# Side-chain changes in a minibinder against ATPase P

The target was ATPase P from Candidatus Cloacimonadota.

Target sequence: MIEIDIPGVTNLNIKNVVFDVNGTLAVDGKIDSTTKKKLQDISHKVNVYILTADTYGTIFHEMKDTGINITKITPLDEAKQKEKFVKKLGEKKTIAVGNGANDALMLKTSALGICVIDREGAFVQSIQNADIVIFGKENVFELLENPKRIVATMRR

Starting binder: GIRIRRDPDGRVIATASYDDADGNRKGIYFSVDTRDDDDAAARSLARFLALVALVLYLERQRRQQQ

Folding the sequences together gives this model.
């Protein structure tokens, strides 16, 4: 569990982190070894979920034996599927991380929505729906590993 | 508000925060290791400020649509 007490704002007890893969974690359909290790490190504190359309099982194969949960998203209404998944986990104890149009709903509904702007950019509505906007996916892990930086960023 | 600092390990950490039109607290976070590259530090700060400007512009647009 990650505890985040933000004075003047909210108090969060996070049990789950949900990541969109494409545009957020993956570059050209691949998750690099540094990112894989960071996800594994965080998975010792919280349940980590990766949402992917992964038609050929590439992400599933890469993440096998890591303790990371892979959830397949089908082509119809992906934004609603992601939102429902976050709600199923308990939105008040879930951080959602994404960048694209189909992440906008899950970023809004999560306890802390993180929009990542990296090489593929980010969708305007996802920037607007997120609680924190970050440049570079490495900084997601910086915040999750150092939650007092979330406090320092957002506190009143 | 905008805050910029250097951590003891040599990272530059830049943050911004504001309240949106609905009263929700929003943040912008940027950090980069600049120990050996002053030009990288300057480029990173410029990227952060551009991101802040973009985010605030989008919030202003959202307010005008309400």
């Amino acid at each position: 569990m990650i505890e985040i007490d933000i004075p003047g704002v909210t108090n969060l007890n996070i049990k789950n982190v949900v990541f969109d893969v494409n545009g957020t974690l993956a570059v050209d359909g691949k998750i690099d070894s540094t990112t894989k290790k960071k996800l594994q490190d965080i998975s010792h504190k919280v349940n980590v979920y990766i949402l992917t359309a992964d038609t050929y099982g590439t992400i599933f194969h890469e993440m096998k034996d890591t303790g990371i949960n892979i959830t397949k998203i089908t082509p119809l209404d992906e934004a609603k599927q992601k939102e429902k998944f976050v709600k199923k986990l308990g939105e008040k104890k879930t951080i959602a991380v994404g960048n694209g149009a189909n992440d906008a709903l899950m970023l809004k509904t999560s306890a802390l929505g993180i929009c990542v702007i990296d090489r593929e950019g980010a969708f305007v509505q996802s920037i607007q729906n997120a609680d924190i906007v970050i440049f570079g996916k490495e900084n997601v892990f910086e915040l999750l590993e150092n939650p007092k930086r979330i406090v320092a960023t957002m506190r009143r | 508000g905008i805050r910029i600092r250097r951590d003891p390990d040599g990272r530059v950490i830049a943050t911004a925060s504001y309240d949106d039109a609905d009263g929700n607290r929003k943040g912008i976070y940027f950090s980069v290791d600049t120990r050996d590259d002053d030009d990288a530090a300057a480029r990173s700060l410029a990227r952060f400020l551009a991101l802040v400007a973009l985010v605030l512009y989008l919030e202003r647009q959202r307010r005008q649509q309400q």

All structures and changes in binding described here were computed, and none was measured.

## Y29L

Binder Tyr29, in the third strand, paired its backbone with target Val133, packed against target Ile134, Asn139, Leu143 and Arg149, and hydrogen-bonded to that arginine. With leucine there, predicted binding was about the same, and the starting design remained the current lead. Leu29 lost the side-chain contacts but formed backbone hydrogen bonds with both Val133 and Phe135, which may have compensated.

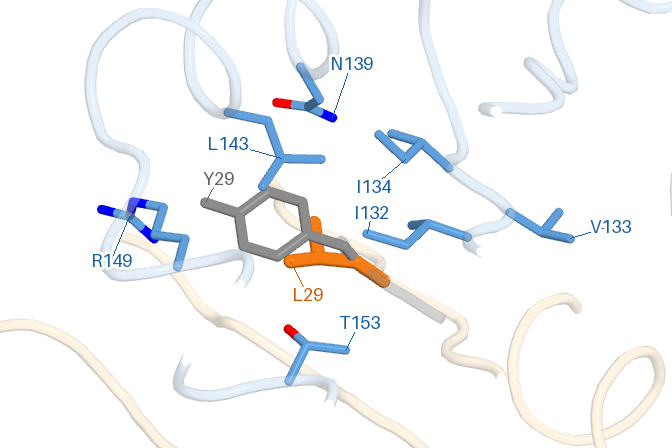
Y29L near target Ile134, Leu143 and Arg149, with the old side chain gray, the new one orange and target residues blue. Dashes in these pictures mark polar contacts in a single prediction; the text counts only contacts that most of the models share.

## L58F

Leu58, in the binder's helix, rested against target Val124 and Ile127, and its backbone hydrogen-bonded to Gln128. Phenylalanine was strongly disfavored by the calculation. The candidate could not be placed reliably on the target, leaving the cause unclear.

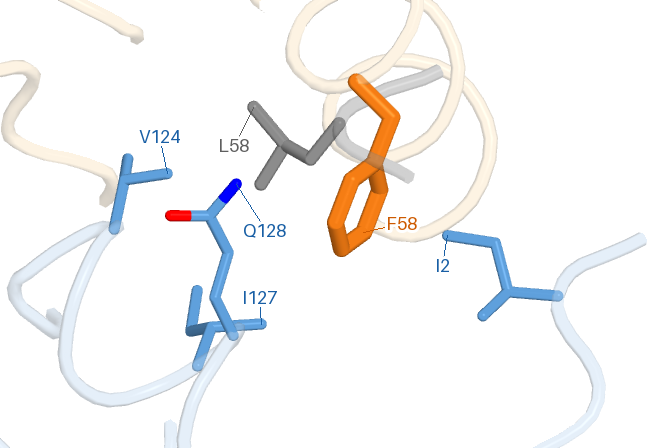
L58F beside target Val124, Ile127 and Gln128.

## Y29Q and R62Q

Glutamine replaced both binder Tyr29, which lay against target Ile134 and Leu143, and helix residue Arg62, which grazed target Gln128. This candidate was predicted to bind worse. Gln29 made only backbone bonds, Gln62 still grazed Gln128, and binder Leu51 and Val55 left target Val133. A polar amide may suit the hydrophobic patch at position 29 poorly, but the two changes were not separated.

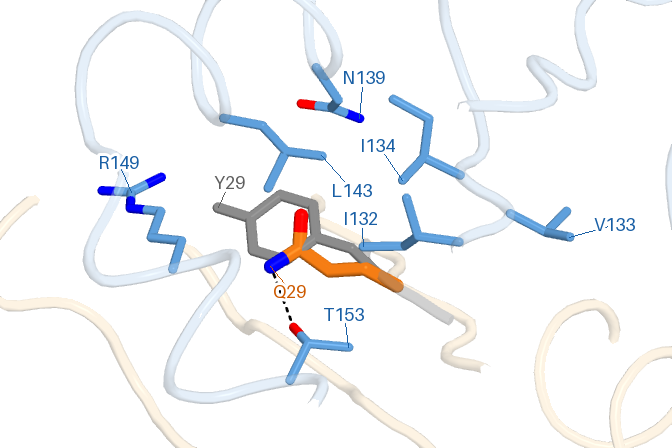
Y29Q near target Ile134, Leu143 and Arg149.

## G27A

Gly27, in the binder's third strand, formed backbone hydrogen bonds with target Asp131 and Val133. The alanine candidate was predicted to bind far better and became the current lead. Ala27 kept both bonds and set its methyl group against target Ile132, while binder Tyr29 gained a backbone bond to Phe135 and lost its bond to Arg149. The methyl probably filled a small gap and made the paired strand less flexible.

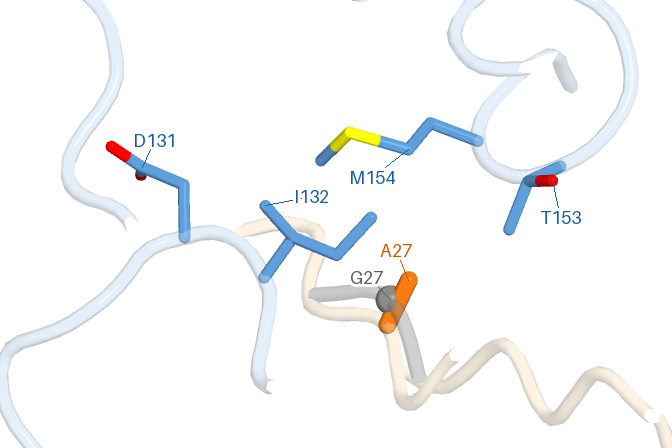
G27A beside target Asp131 and Ile132.

## E59D

Glu59, in the binder's helix, only brushed target Gln128. The calculation disfavored the shorter aspartate, which made no lasting target contact. So marginal a loss explained little, although aspartate's weaker preference for helices may have contributed.

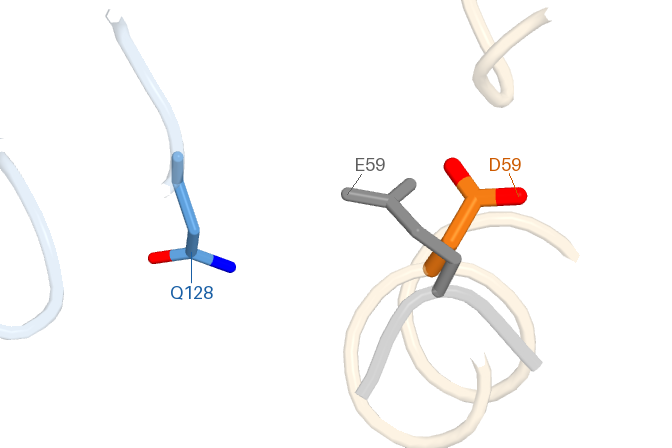
E59D near target Gln128.

## Y57D

Binder Tyr57, also in the helix, had no persistent contact with the target. Aspartate left predicted binding essentially unchanged and was not retained. It too stayed clear of the target, consistent with a position outside the interface.

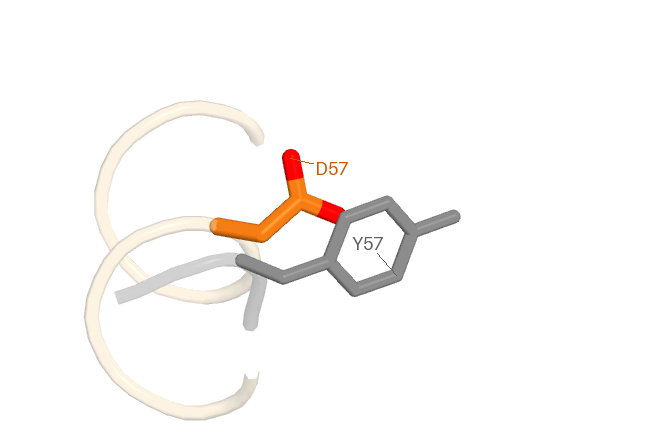
Y57D, with no target residue close enough to be drawn.

## F30I

Phe30, in the binder's third strand, lay against target Phe135. Isoleucine was favored by the calculation and joined Ala27 in the current lead. Ile30 touched the same residue, so the contacts did not explain the gain. An aliphatic side chain may simply have fitted better beside the target's ring.

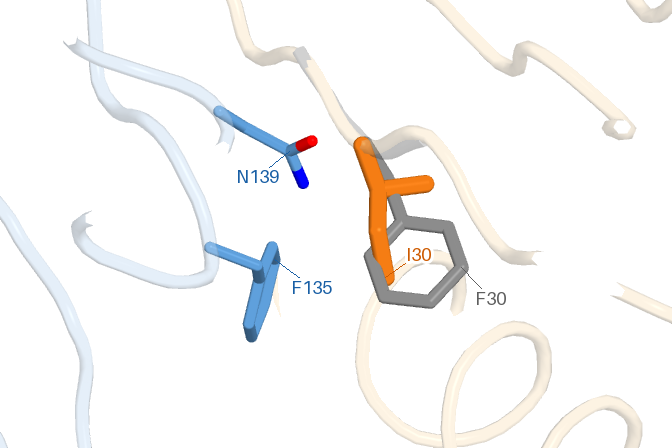
F30I beside target Phe135 and Asn139.

## Y29I

In the current lead, binder Tyr29 paired with the backbone of target Val133 and Phe135 and packed against Ile134, Asn139 and Leu143. Isoleucine made little difference to predicted binding, and tyrosine stayed. Ile29 preserved the pairing and touched target Ile132, Ile134, Leu143 and Thr153, while binder Ala27 lost Ile132. As with leucine, the aromatic ring appeared dispensable when a hydrophobic side chain took its place.

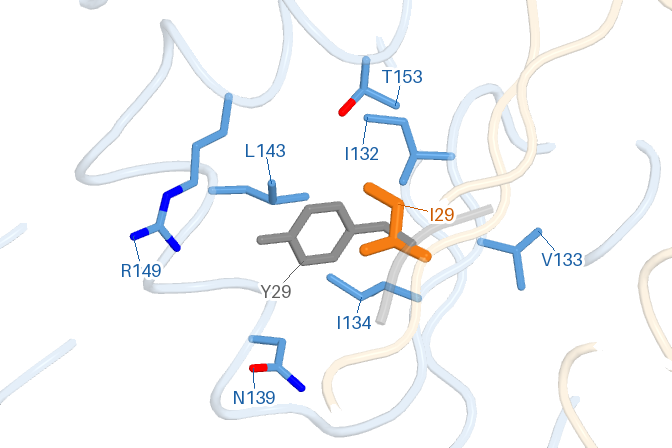
Y29I among target Ile132, Ile134, Leu143 and Thr153.

## A27G

This change removed the methyl group with which binder Ala27 touched target Ile132. The candidate was predicted to bind far worse. No dependable pose emerged, but the result agreed with the earlier gain from alanine.

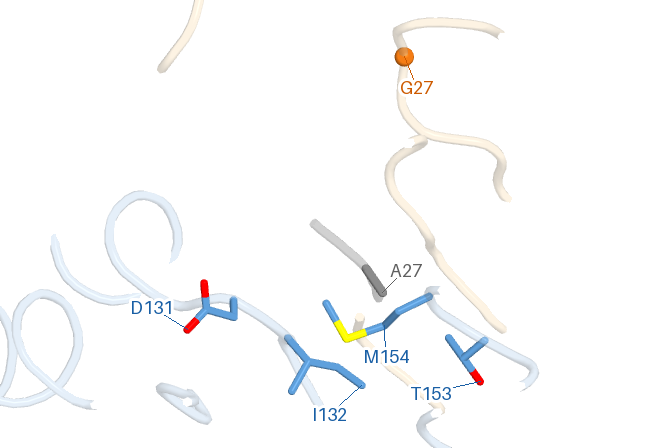
A27G, laid onto the earlier design's pose, near target Asp131 and Ile132.

## I30V and L51K

Binder Ile30 contacted target Phe135, and helix residue Leu51 contacted both Ile117 and Phe135. Valine and lysine at these positions were together heavily disfavored by the calculation. Both still reached Phe135, but Lys51 lost Ile117. Placing a charge against a hydrophobic surface was a plausible cause, though the smaller valine could also have contributed.

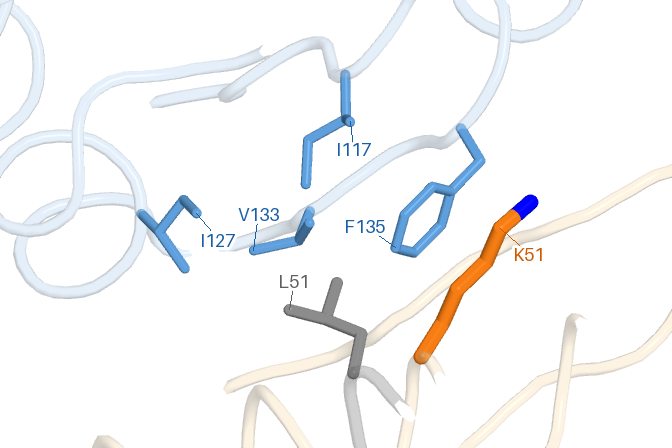
L51K near target Ile117, Ile127, Val133 and Phe135.

## K26R

Lys26, in the binder's third strand, hydrogen-bonded to the backbone of target Gln128 and Ala130 and packed against Ala130 and Asp131. Despite conserving the charge, the arginine candidate was predicted to bind much worse. Arg26 added a bond to the Asn129 backbone but lost the Asp131 contact. This target loop may accommodate lysine's compact amino group better than a broad guanidinium.

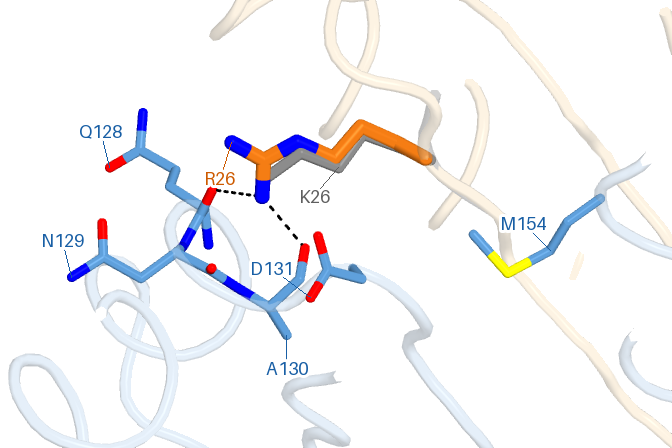
K26R at target Gln128, Asn129, Ala130 and Asp131.

## L58A

Binder Leu58 now packed against only target Gln128. The calculation neither favored nor disfavored alanine, and leucine was kept. Ala58 had no stable target contact, while binder Ile28 came to rest on target Val133, suggesting that Leu58 contributed little in this lead.

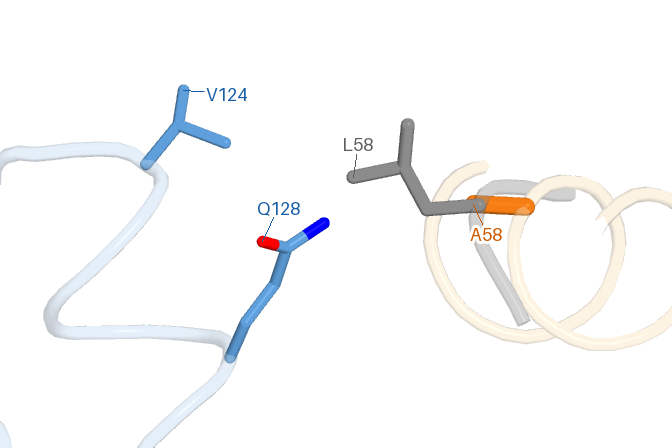
L58A near target Val124 and Gln128.

## K26E and L51N

Glutamate replaced binder Lys26, which held the target's Gln128–Asp131 loop, and asparagine replaced Leu51, which touched target Ile117 and Phe135. The pair was predicted to bind far worse and yielded no trustworthy pose. Glutamate cannot donate lysine's hydrogen bonds and might be repelled by Asp131, while asparagine is poorly suited to hydrophobic packing. Either could have been responsible.

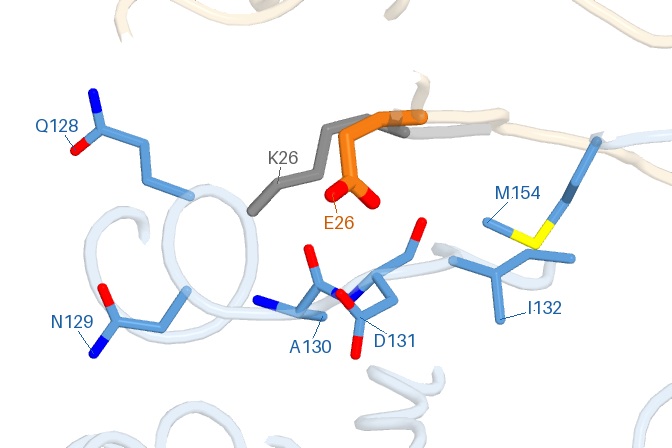
K26E, laid onto the earlier design's pose, near target Gln128, Ala130 and Asp131.

## F48M

Phe48, in the binder's helix, packed against target Phe135. The calculation strongly disfavored methionine. Met48 lost that contact, and binder residues 27, 29 and 30 lost their packing against target Ile132, Ile134 and Phe135, respectively. An aromatic ring here probably helped seat the neighboring strand as well.

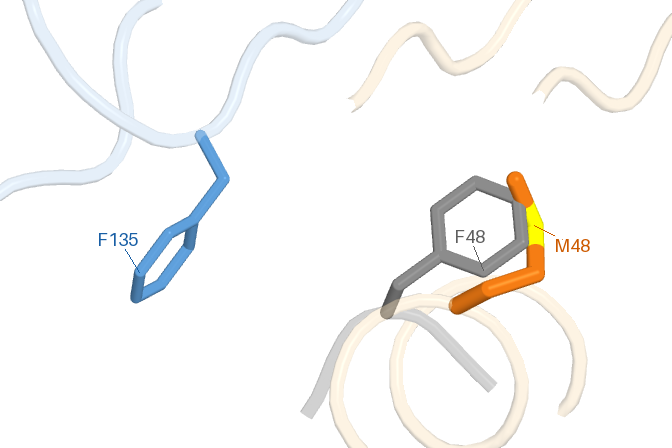
F48M near target Phe135.

## L58F

Phenylalanine again replaced binder Leu58, this time in the lead carrying Ala27 and Ile30, where the leucine touched target Gln128. Predicted binding was about level, and the change was not kept. Phe58 only skimmed Gln128. The earlier penalty therefore seemed to depend on the rest of the design, whose strand may have been less securely anchored.

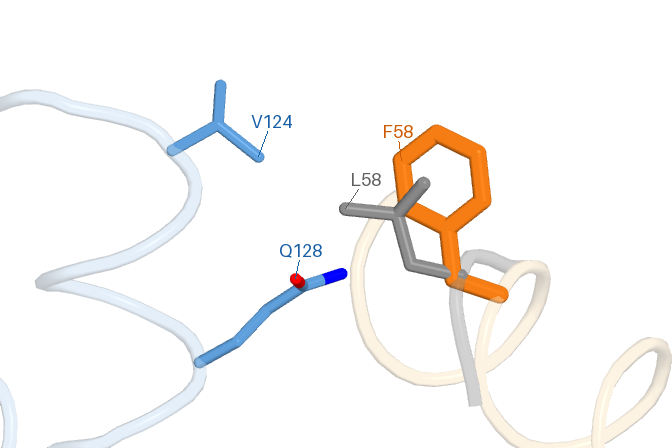
L58F near target Val124 and Gln128.

## D19W

Asp19, in the binder's second strand, formed a salt bridge with target Arg156. With tryptophan, the binder was predicted to bind far worse. Trp19 lay against Arg156, but the salt bridge was gone, as was the contact of binder Ala27 with target Ile132. Packing apparently could not substitute for the opposite charge.

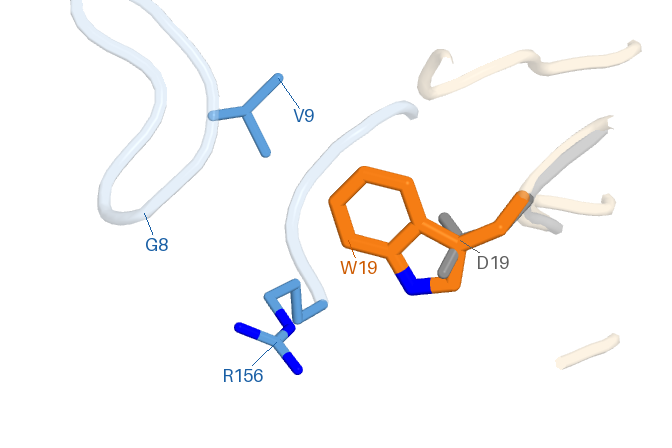
D19W near target Gly8, Val9 and Arg156.

## I28L and F48W

Binder strand residue Ile28 lightly touched target Val133 and Phe135, and Phe48 rested on Phe135. Leucine and tryptophan together produced no appreciable change in predicted binding, and neither was carried forward. Leu28 packed against Val133 and Trp48 retained Phe135. This fitted an aromatic preference at position 48, although opposing effects could have cancelled.

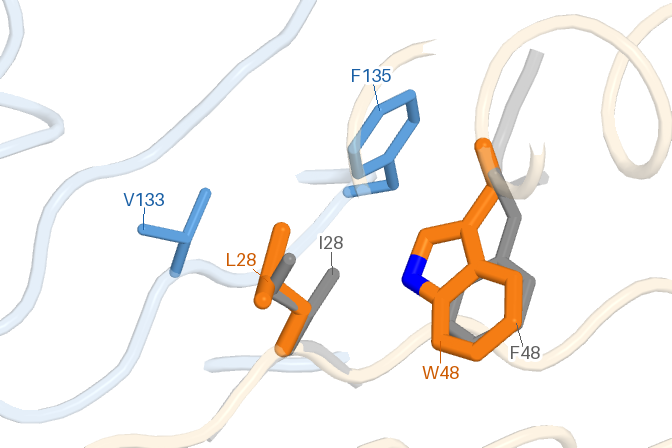
I28L and F48W beside target Val133 and Phe135.

## S17P and I30L

Ser17, in the binder's second strand, made glancing contact with target Thr153, while Ile30 packed against target Phe135. The candidate with proline and leucine was predicted to bind better and became the current lead. Both new residues kept their predecessors' contacts. Binder Gly23 gained a backbone bond to target Arg156, and binder Asp7 and Leu51 lost target Arg149 and Ile117, respectively. These shifts gave no clear explanation, and neither change could be credited alone.

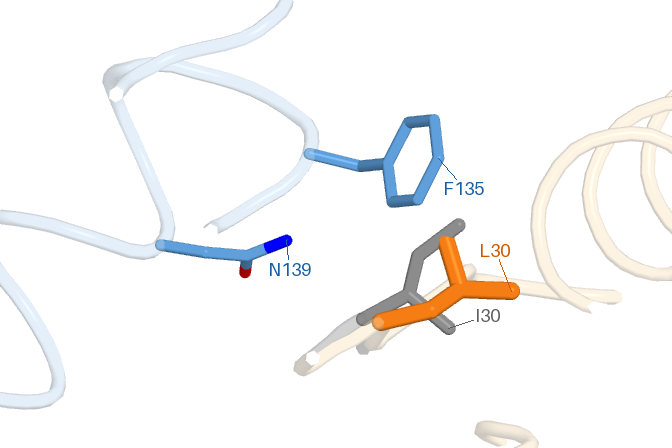
I30L beside target Phe135 and Asn139.

## The final design

This last candidate was the best overall, carrying S17P, G27A and F30L relative to the start. It was predicted to bind far better than the starting design, with a confidently modelled interface.

Final binder: GIRIRRDPDGRVIATAPYDDADGNRKAIYLSVDTRDDDDAAARSLARFLALVALVLYLERQRRQQQ

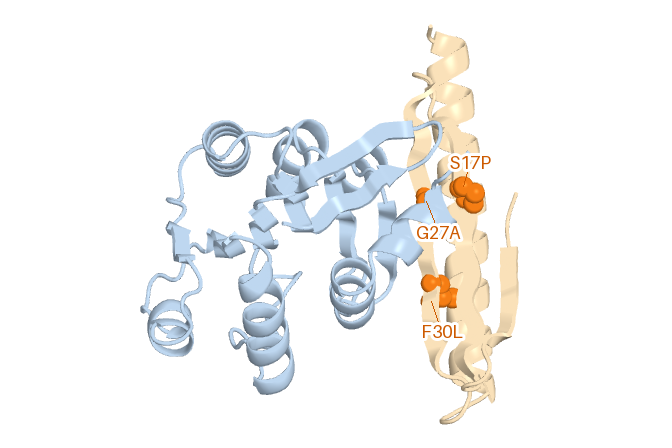
The final complex, with the target pale blue, the binder pale orange and side chains that differ from the start shown as orange spheres.

## What the predictions favor

The predictions favored a binder strand paired with the backbone of target Asp131, Val133 and Phe135. Alanine at binder position 27, against target Ile132, gave the clearest gain. Position 29 accepted tyrosine, leucine or isoleucine. Around target Phe135, the preferred arrangement was leucine or isoleucine at binder position 30, an aromatic ring at 48 and leucine at 51, although position 51 was only varied alongside other changes.

Polar contacts flanked this core: binder Lys26 engaged the target's Gln128–Asp131 loop, and binder Asp19 paired with target Arg156. Binder Arg25 also contacted target Met154 to Arg156 but was never varied. Positions 57 and 58 were tolerant once Ala27 was present.

The calculations argued against glycine at 27, methionine at 48, aspartate at 59, and replacing Lys26 or Asp19. On the weaker evidence of paired changes, they also disfavored polar or charged side chains at 29 and 51.